# Tuning a nanobody against an AlpA family phage regulatory protein

The target is an AlpA family phage regulatory protein from Pseudomonadota.

Target sequence: MSDTKSSPRSDVWSQRTGYVRLADILAPAGPLPIGRSTWWQGVRDGRYPKPVKLGPRITAWRVADVLKLIEQGVS

Starting nanobody, numbered sequentially along the chain: EVQLQASGGGLVQAGGSLRLSCAASGSGFSILSMAWYRQSPGKERELVAKSSILGITYADSVKGRFTISNDAAKNTVDLQMNSLKPEDTAVYYCNARFLLTPDSPLGSPDVWGQGTQVTVSS

In silico complex, binder last:
Amino acid sequence: MSDTKSSPRSDVWSQRTGYVRLADILAPAGPLPIGRSTWWQGVRDGRYPKPVKLGPRITAWRVADVLKLIEQGVS
Amino acid sequence: EVQLQASGGGLVQAGGSLRLSCAASGSGFSILSMAWYRQSPGKERELVAKSSILGITYADSVKGRFTISNDAAKNTVDLQMNSLKPEDTAVYYCNARFLLTPDSPLGSPDVWGQGTQVTVSS
């Protein structure tokens, strides 16, 4: 059963339109406890969301896509 | 620009409690996370607790004793610190990180508040 029953107040951060970089998705700064190589393998295999290029050197993921992935893993 | 104001530090005896508060002010940014870090003399700054749109994280040393929470009415993130130990003595810093948007893809990734001293005496 998920530890998130007393989840953070997402009301203050209820923005669902925005992008995060990989460093904010993966541990230690983010919640997903997987390595970069495993993440990119998942992206190639279609198991994890595809990135969006926001600029020539800016690879990011939609917050909504990352949240959907996290919810699927805990519920 | 976004500014962070931290408050609530002080001197407390071991076993006591303190509540830190971090208020974000300004415009033009969407917040990804707000977090508390601490630094003792001679040590590196370490994460204590983070409240993110993606979830909450605690350092192992504070789990069960500290609780991070949002106050929607005040646009603040608070850290309730219970069962304080002398090892919790440190300067506590508030940090905010921001979401990227197509309009501002190269913006500053975070901002830091001024530190607030927490001293736990035995």

Every structure and binding effect described here is computed, not measured.

## 1. M34->V

Think of M34->V as a neutral swap for predicted binding. In CDR1, valine rests against target W13 as methionine does, suggesting that a smaller hydrophobic side chain can serve. Elsewhere, binder N70 gains a hydrogen bond to target D11, and binder L99 leaves target Q15. The starting design remains the current lead.

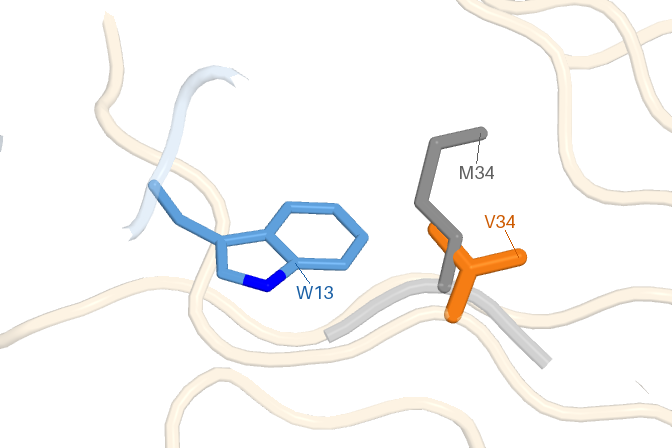
M34->V beside target W13, with the old side chain gray, the new one orange and target residues blue. Each close-up shows one of several predicted models, with close polar atoms joined by dashes; only those that persist from model to model count as bonds in the text.

## 2. L54->N + P102->S

In silico, this mutant's affinity falls far below the current lead's. Binder L54, in CDR2, normally nestles among target I25, P31, V66, L67 and I70, while P102 in CDR3 lies against target Y19. The mutant has no reliable placement. Polar asparagine plausibly suits that greasy patch poorly, though either swap could be responsible.

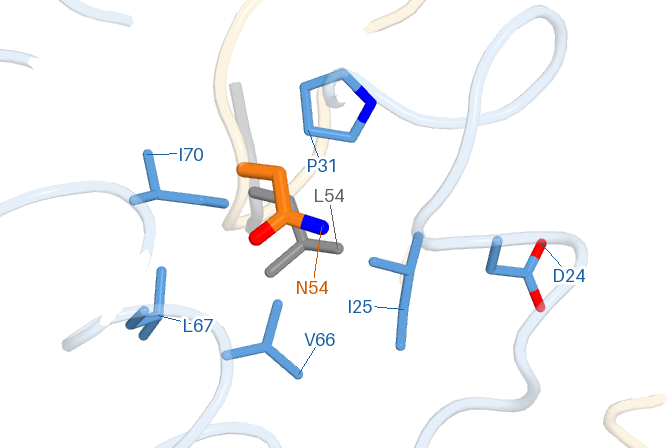
L54->N, laid onto the earlier design's pose, near target I25, P31, V66, L67 and I70.

## 3. L99->A + T101->W

Once these CDR3 swaps are in the sequence, predicted affinity is lower. Alanine gives up leucine's contact with target Q15. Tryptophan settles against target T17 and G18, but binder I53 loses target W13. The new packing apparently fails to repay the losses, although the two swaps cannot be judged separately.

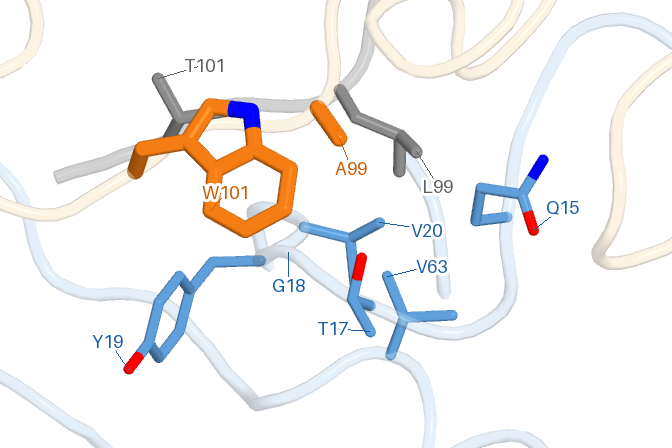
L99->A + T101->W near target Q15, T17, G18 and Y19.

## 4. T57->I

Per the model, T57->I probably enhances recognition of the target. This CDR2 threonine has no lasting contact, whereas isoleucine lies against target G30 and P31. It likely extends the nonpolar surface that binder L54 already covers. The mutant becomes the current lead.

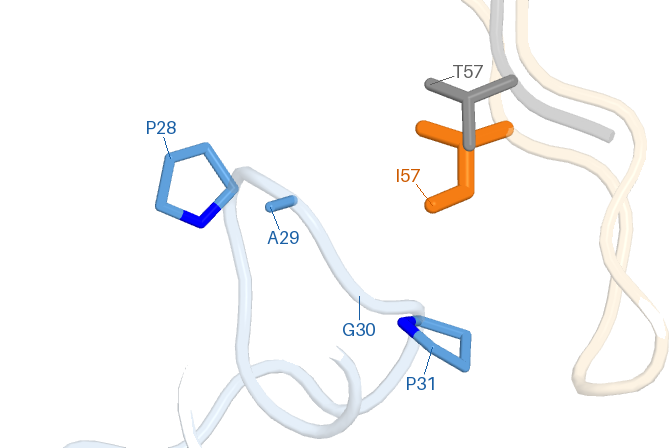
T57->I beside target P28, A29, G30 and P31.

## 5. M34->Y + S52->V

My read on this pair is a large loss in predicted affinity. In the current lead, M34 and the CDR2 residue S52 only graze target W13, and the mutant yields no trustworthy complex. Added bulk may crowd the tryptophan, but neither swap can be singled out.

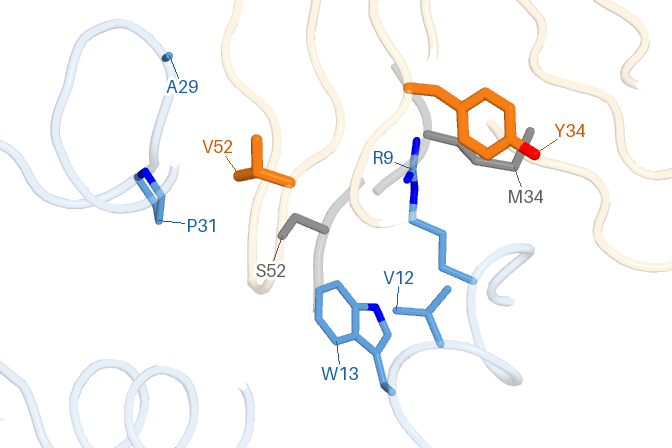
M34->Y + S52->V near target V12, W13, A29 and P31.

## 6. S52->F + I57->V

Think of this pair as a major downgrade to predicted binding. A large ring replaces the serine near target W13, and the side chain covering target G30 and P31 is shortened. No convincing pose emerges. Both mutants that enlarge binder position 52 fare badly, hinting at limited room, though each carries a second swap.

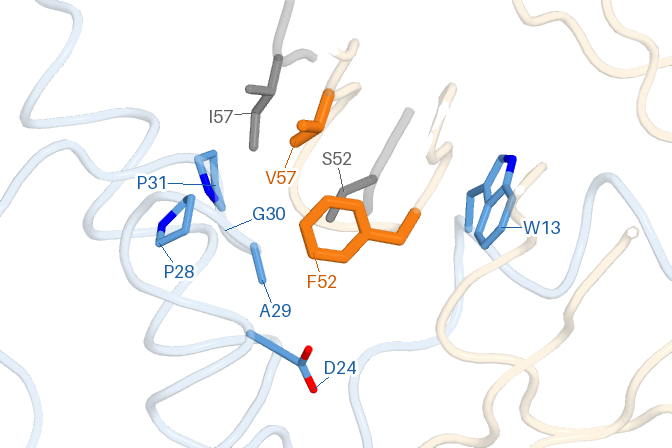
S52->F + I57->V near target W13, G30 and P31.

## 7. L32->G + L54->I

In silico, this mutant's affinity declines relative to the current lead. Glycine in CDR1 abandons leucine's packing on target V20 and D24 and only brushes target W13. Isoleucine keeps most of the hydrophobic patch but misses target I70. Either loss could matter, and a new salt bridge from binder K50 to target D24 does not make up the difference.

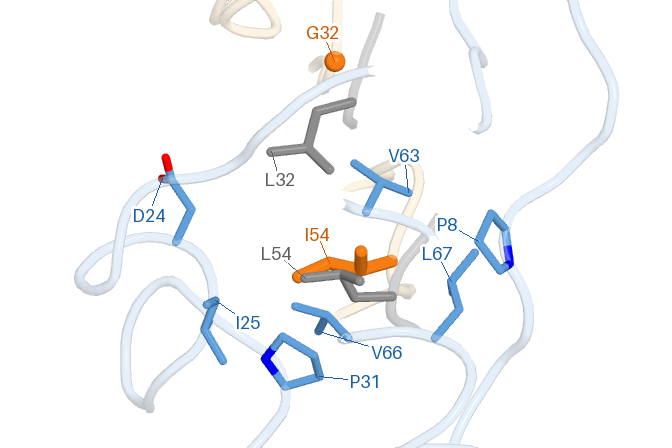
L32->G + L54->I near target D24, I25, P31, V66 and L67.

## 8. R97->Q

With R97->Q in the sequence, predicted affinity is higher. The CDR3 arginine forms a salt bridge with target D24, which glutamine scarcely reaches, and binder P105 now meets target I58. Exposed salt bridges often contribute little, and losing this one may let the loop settle better. This mutant, carrying I57 and Q97, is now the current lead.

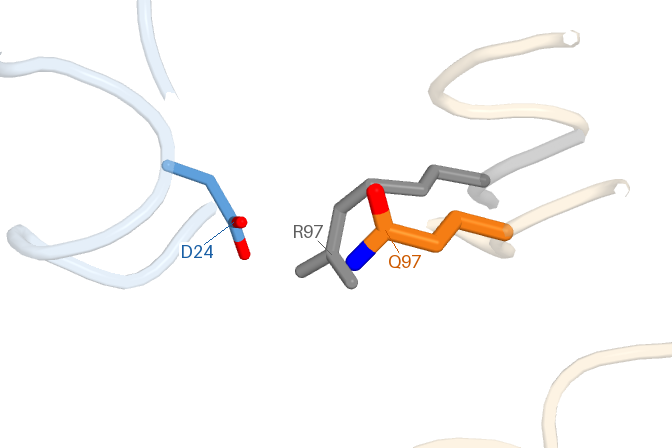
R97->Q beside target D24.

## 9. S52->G

Per the model, S52->G probably impairs recognition. Serine has no persistent contact here, while glycine makes a backbone hydrogen bond to target W13. However, binder I53 loses target V63, and binder L54 loses target I25. Since larger residues also appear in weaker mutants, serine may help hold CDR2 in shape.

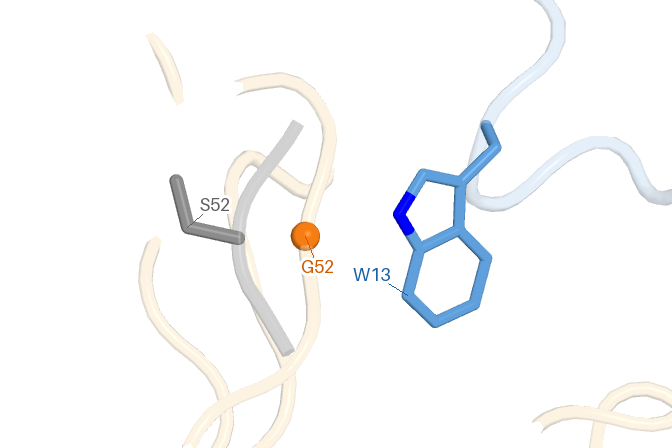
S52->G beside target W13.

## 10. L32->F

I read L32->F as a probable loss in computed affinity. Phenylalanine keeps leucine's partners, target V20 and D24, and binder S51 and A72 gain contacts with target W13. Yet binder I53 slips off target V63 and binder P105 off target I58. The larger ring may nudge the other loops out of place.

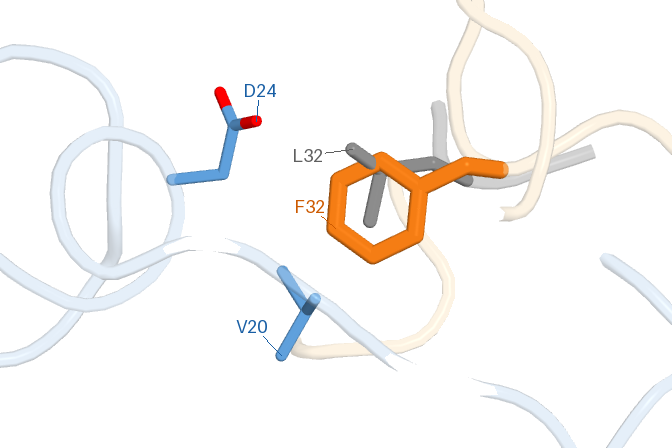
L32->F beside target V20 and D24.

## 11. I53->D

Think of I53->D as a severe downgrade to predicted binding. The CDR2 isoleucine lies against target V63, and with aspartate the nanobody finds no dependable position. Burying a charge against a nonpolar surface is costly, which is the likely explanation.

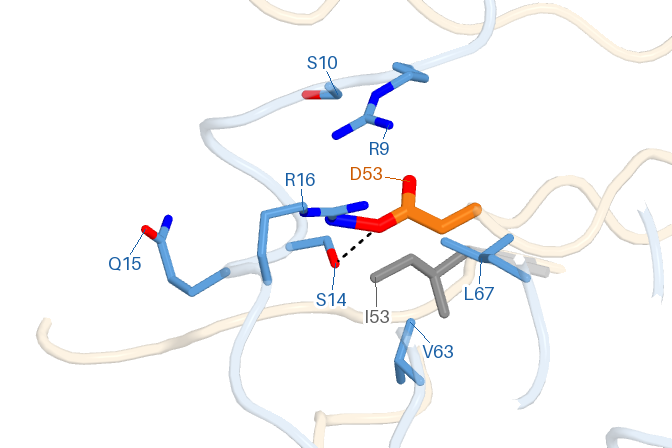
I53->D near target Q15, R16, V63 and L67.

## 12. L54->F

In silico, the L54->F mutant's affinity drops below the current lead's. Phenylalanine still meets target P31, V66, L67 and I70, but trades target I25 for V20. Hydrophobicity alone seems insufficient: the patch appears to prefer leucine's shape to a flat ring or, more tentatively, to isoleucine.

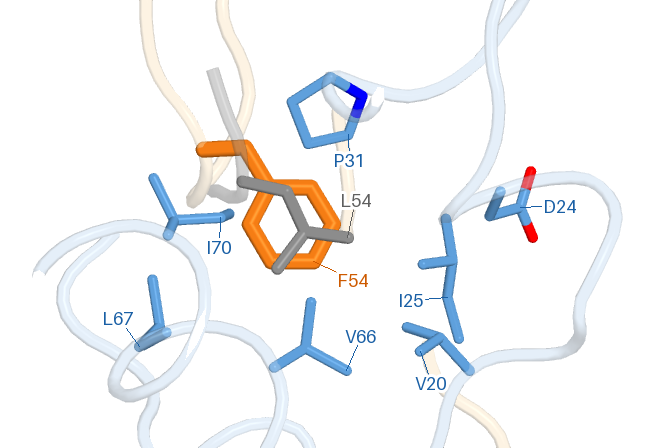
L54->F among target V20, I25, P31, V66, L67 and I70.

## 13. M34->G

Once M34->G is in the sequence, predicted affinity is much lower. Glycine cannot maintain methionine's contact with target W13, and binder N70 loses that tryptophan too. Binder P105 also leaves target I58. Given that valine is tolerated and tyrosine appears in a much weaker pair, the position probably needs a moderately sized nonpolar side chain.

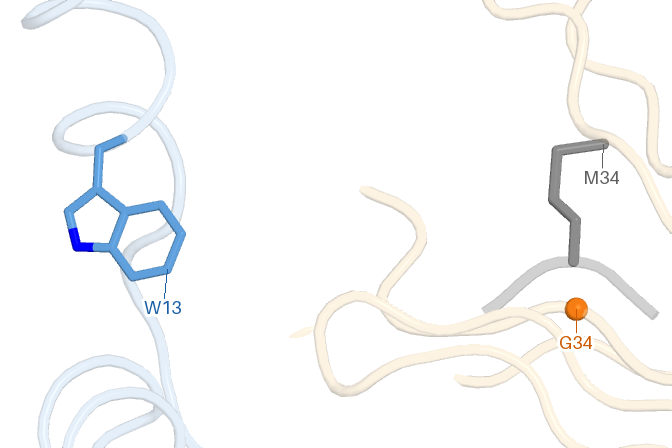
M34->G beside target W13.

## 14. L32->I

Per the model, L32->I probably impairs recognition severely. Leucine sits firmly on target V20 and D24, whereas its isomer only skims target W13 and V20. Binder P105 also loses target L54 and I58. Branching nearer the backbone may spoil the fit, and with glycine and phenylalanine also in weaker mutants, this site looks shape-selective.

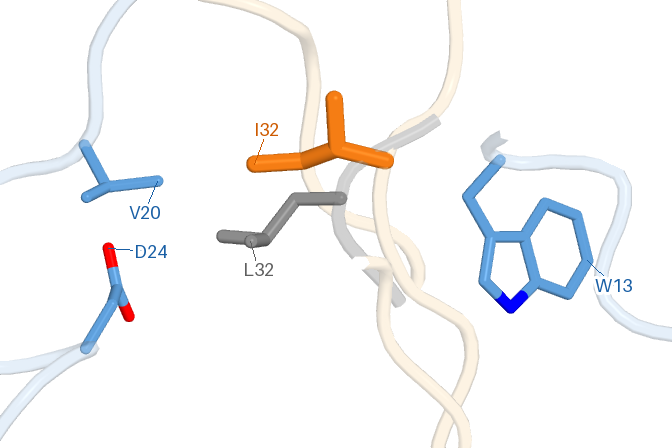
L32->I near target W13, V20 and D24.

## 15. L99->K

My read on L99->K is a probable loss in predicted affinity. In the current lead, this leucine contacts target G18 and V63. Lysine instead hydrogen-bonds to target T17, including its backbone, and binder P105 loses target I58. As the alanine mutant also hints, leucine's nonpolar packing seems hard to replace.

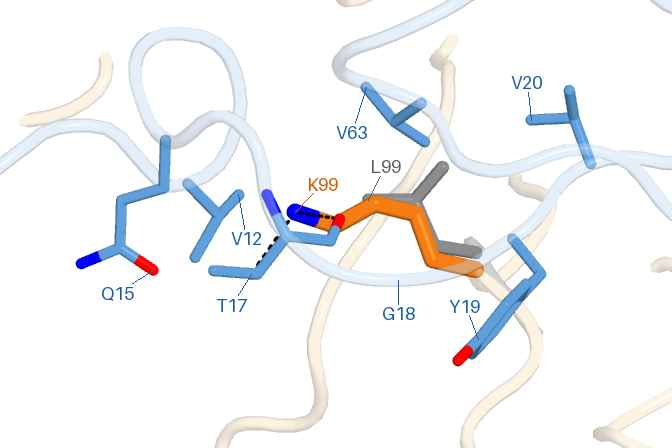
L99->K near target T17, G18 and V63.

## 16. S30->G + S51->R

Think of this pair as an upgrade to predicted binding. In CDR1, glycine drops serine's faint contact with target Q15. In CDR2, arginine lies against target W13, which serine hardly reaches. Arginine's long chain and flat, charged tip suit an aromatic ring, a plausible source of the gain, although glycine may contribute. Both swaps join the current lead.

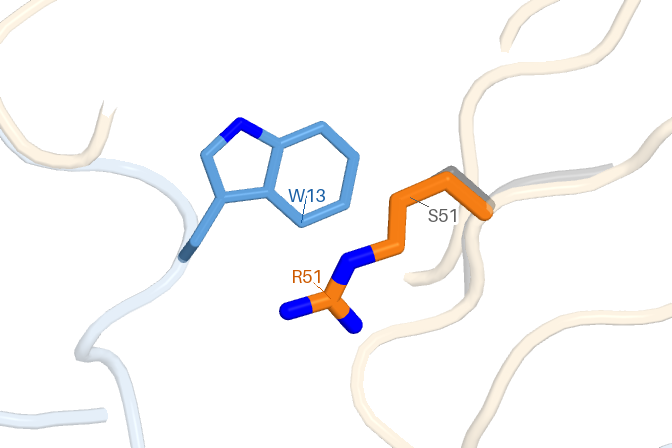
S51->R beside target W13.

## 17. L106->I

In silico, the L106->I mutant's affinity is on par with the current lead's. This CDR3 residue exchanges packing on target I58 for a backbone hydrogen bond to target R21. The two interactions may roughly offset each other, and the current lead keeps leucine.

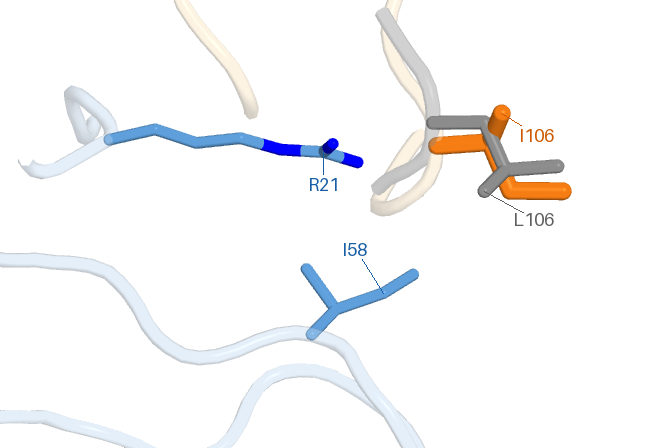
L106->I near target R21 and I58.

## 18. L54->P

With L54->P in the sequence, predicted affinity is far lower. Leucine's contacts with target I25, P31, V66, L67 and I70 give way to no credible binding pose. Proline is short and restricts the backbone, so it probably underfills the patch and may distort CDR2.

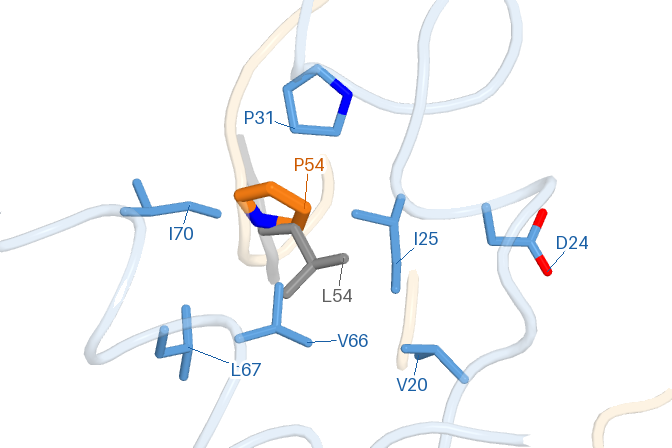
L54->P, laid onto the earlier design's pose, near target I25, P31, V66, L67 and I70.

## 19. L54->R + L100->A

Per the model, this pair probably impairs recognition drastically. Arginine brings a charge to the hydrophobic patch. Alanine removes a CDR3 side chain that lies against target Y19, R21 and L54, at a position whose backbone hydrogen-bonds to that of Y19. The complex cannot be placed with confidence, and either swap could explain it.

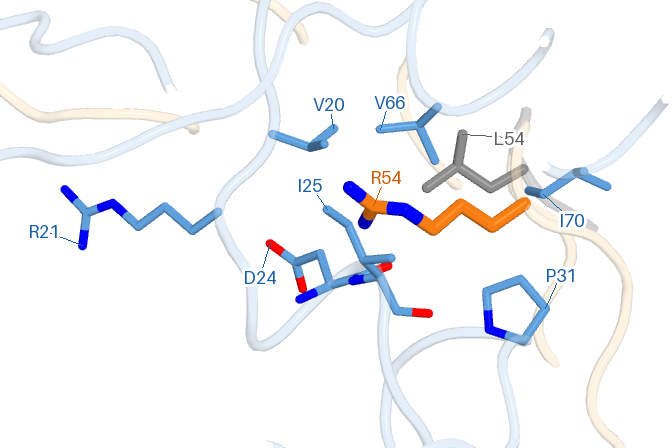
L54->R, laid onto the earlier design's pose, near target I25, P31, V66 and I70.

## What this target wants from a binder

The best design carries S30->G + S51->R + T57->I + R97->Q. It has a confidently modelled interface and is predicted to bind far better than the starting nanobody.

Final sequence: EVQLQASGGGLVQAGGSLRLSCAASGSGFGILSMAWYRQSPGKERELVAKRSILGIIYADSVKGRFTISNDAAKNTVDLQMNSLKPEDTAVYYCNAQFLLTPDSPLGSPDVWGQGTQVTVSS

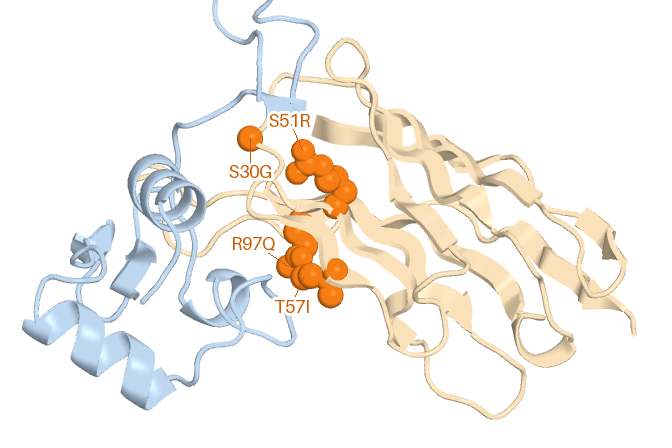
The final complex, with the target pale blue, the binder pale orange and side chains that differ from the start as orange spheres.

The predictions favor a largely nonpolar, closely fitted interface. Binder L54 covers the patch formed by target I25, P31, V66, L67 and I70, and every mutant replacing it does worse. Beside it, they favor isoleucine at binder 53 against target V63 and at binder 57 against target G30 and P31. Binder 32 likewise does best as leucine, against target V20 and D24.

Target W13 is the other hub, surrounded by binder I31, M34, R51, I53, N70 and V77. Methionine or valine serves at binder 34, and arginine at 51 is favored together with glycine at 30. In CDR3, binder L100 and P102 meet target Y19, though neither is tested alone, while P105 and L106 meet target I58. The predictions also favor keeping binder S52 and L99, and choosing glutamine over arginine at 97.

They disfavor charged or polar residues on the hydrophobic patch, glycine at binder 34 or 52, and even similar-looking replacements for the leucines at 32 and 54. An added hydrogen bond or salt bridge is no assurance of a predicted gain, especially when packing is lost in exchange.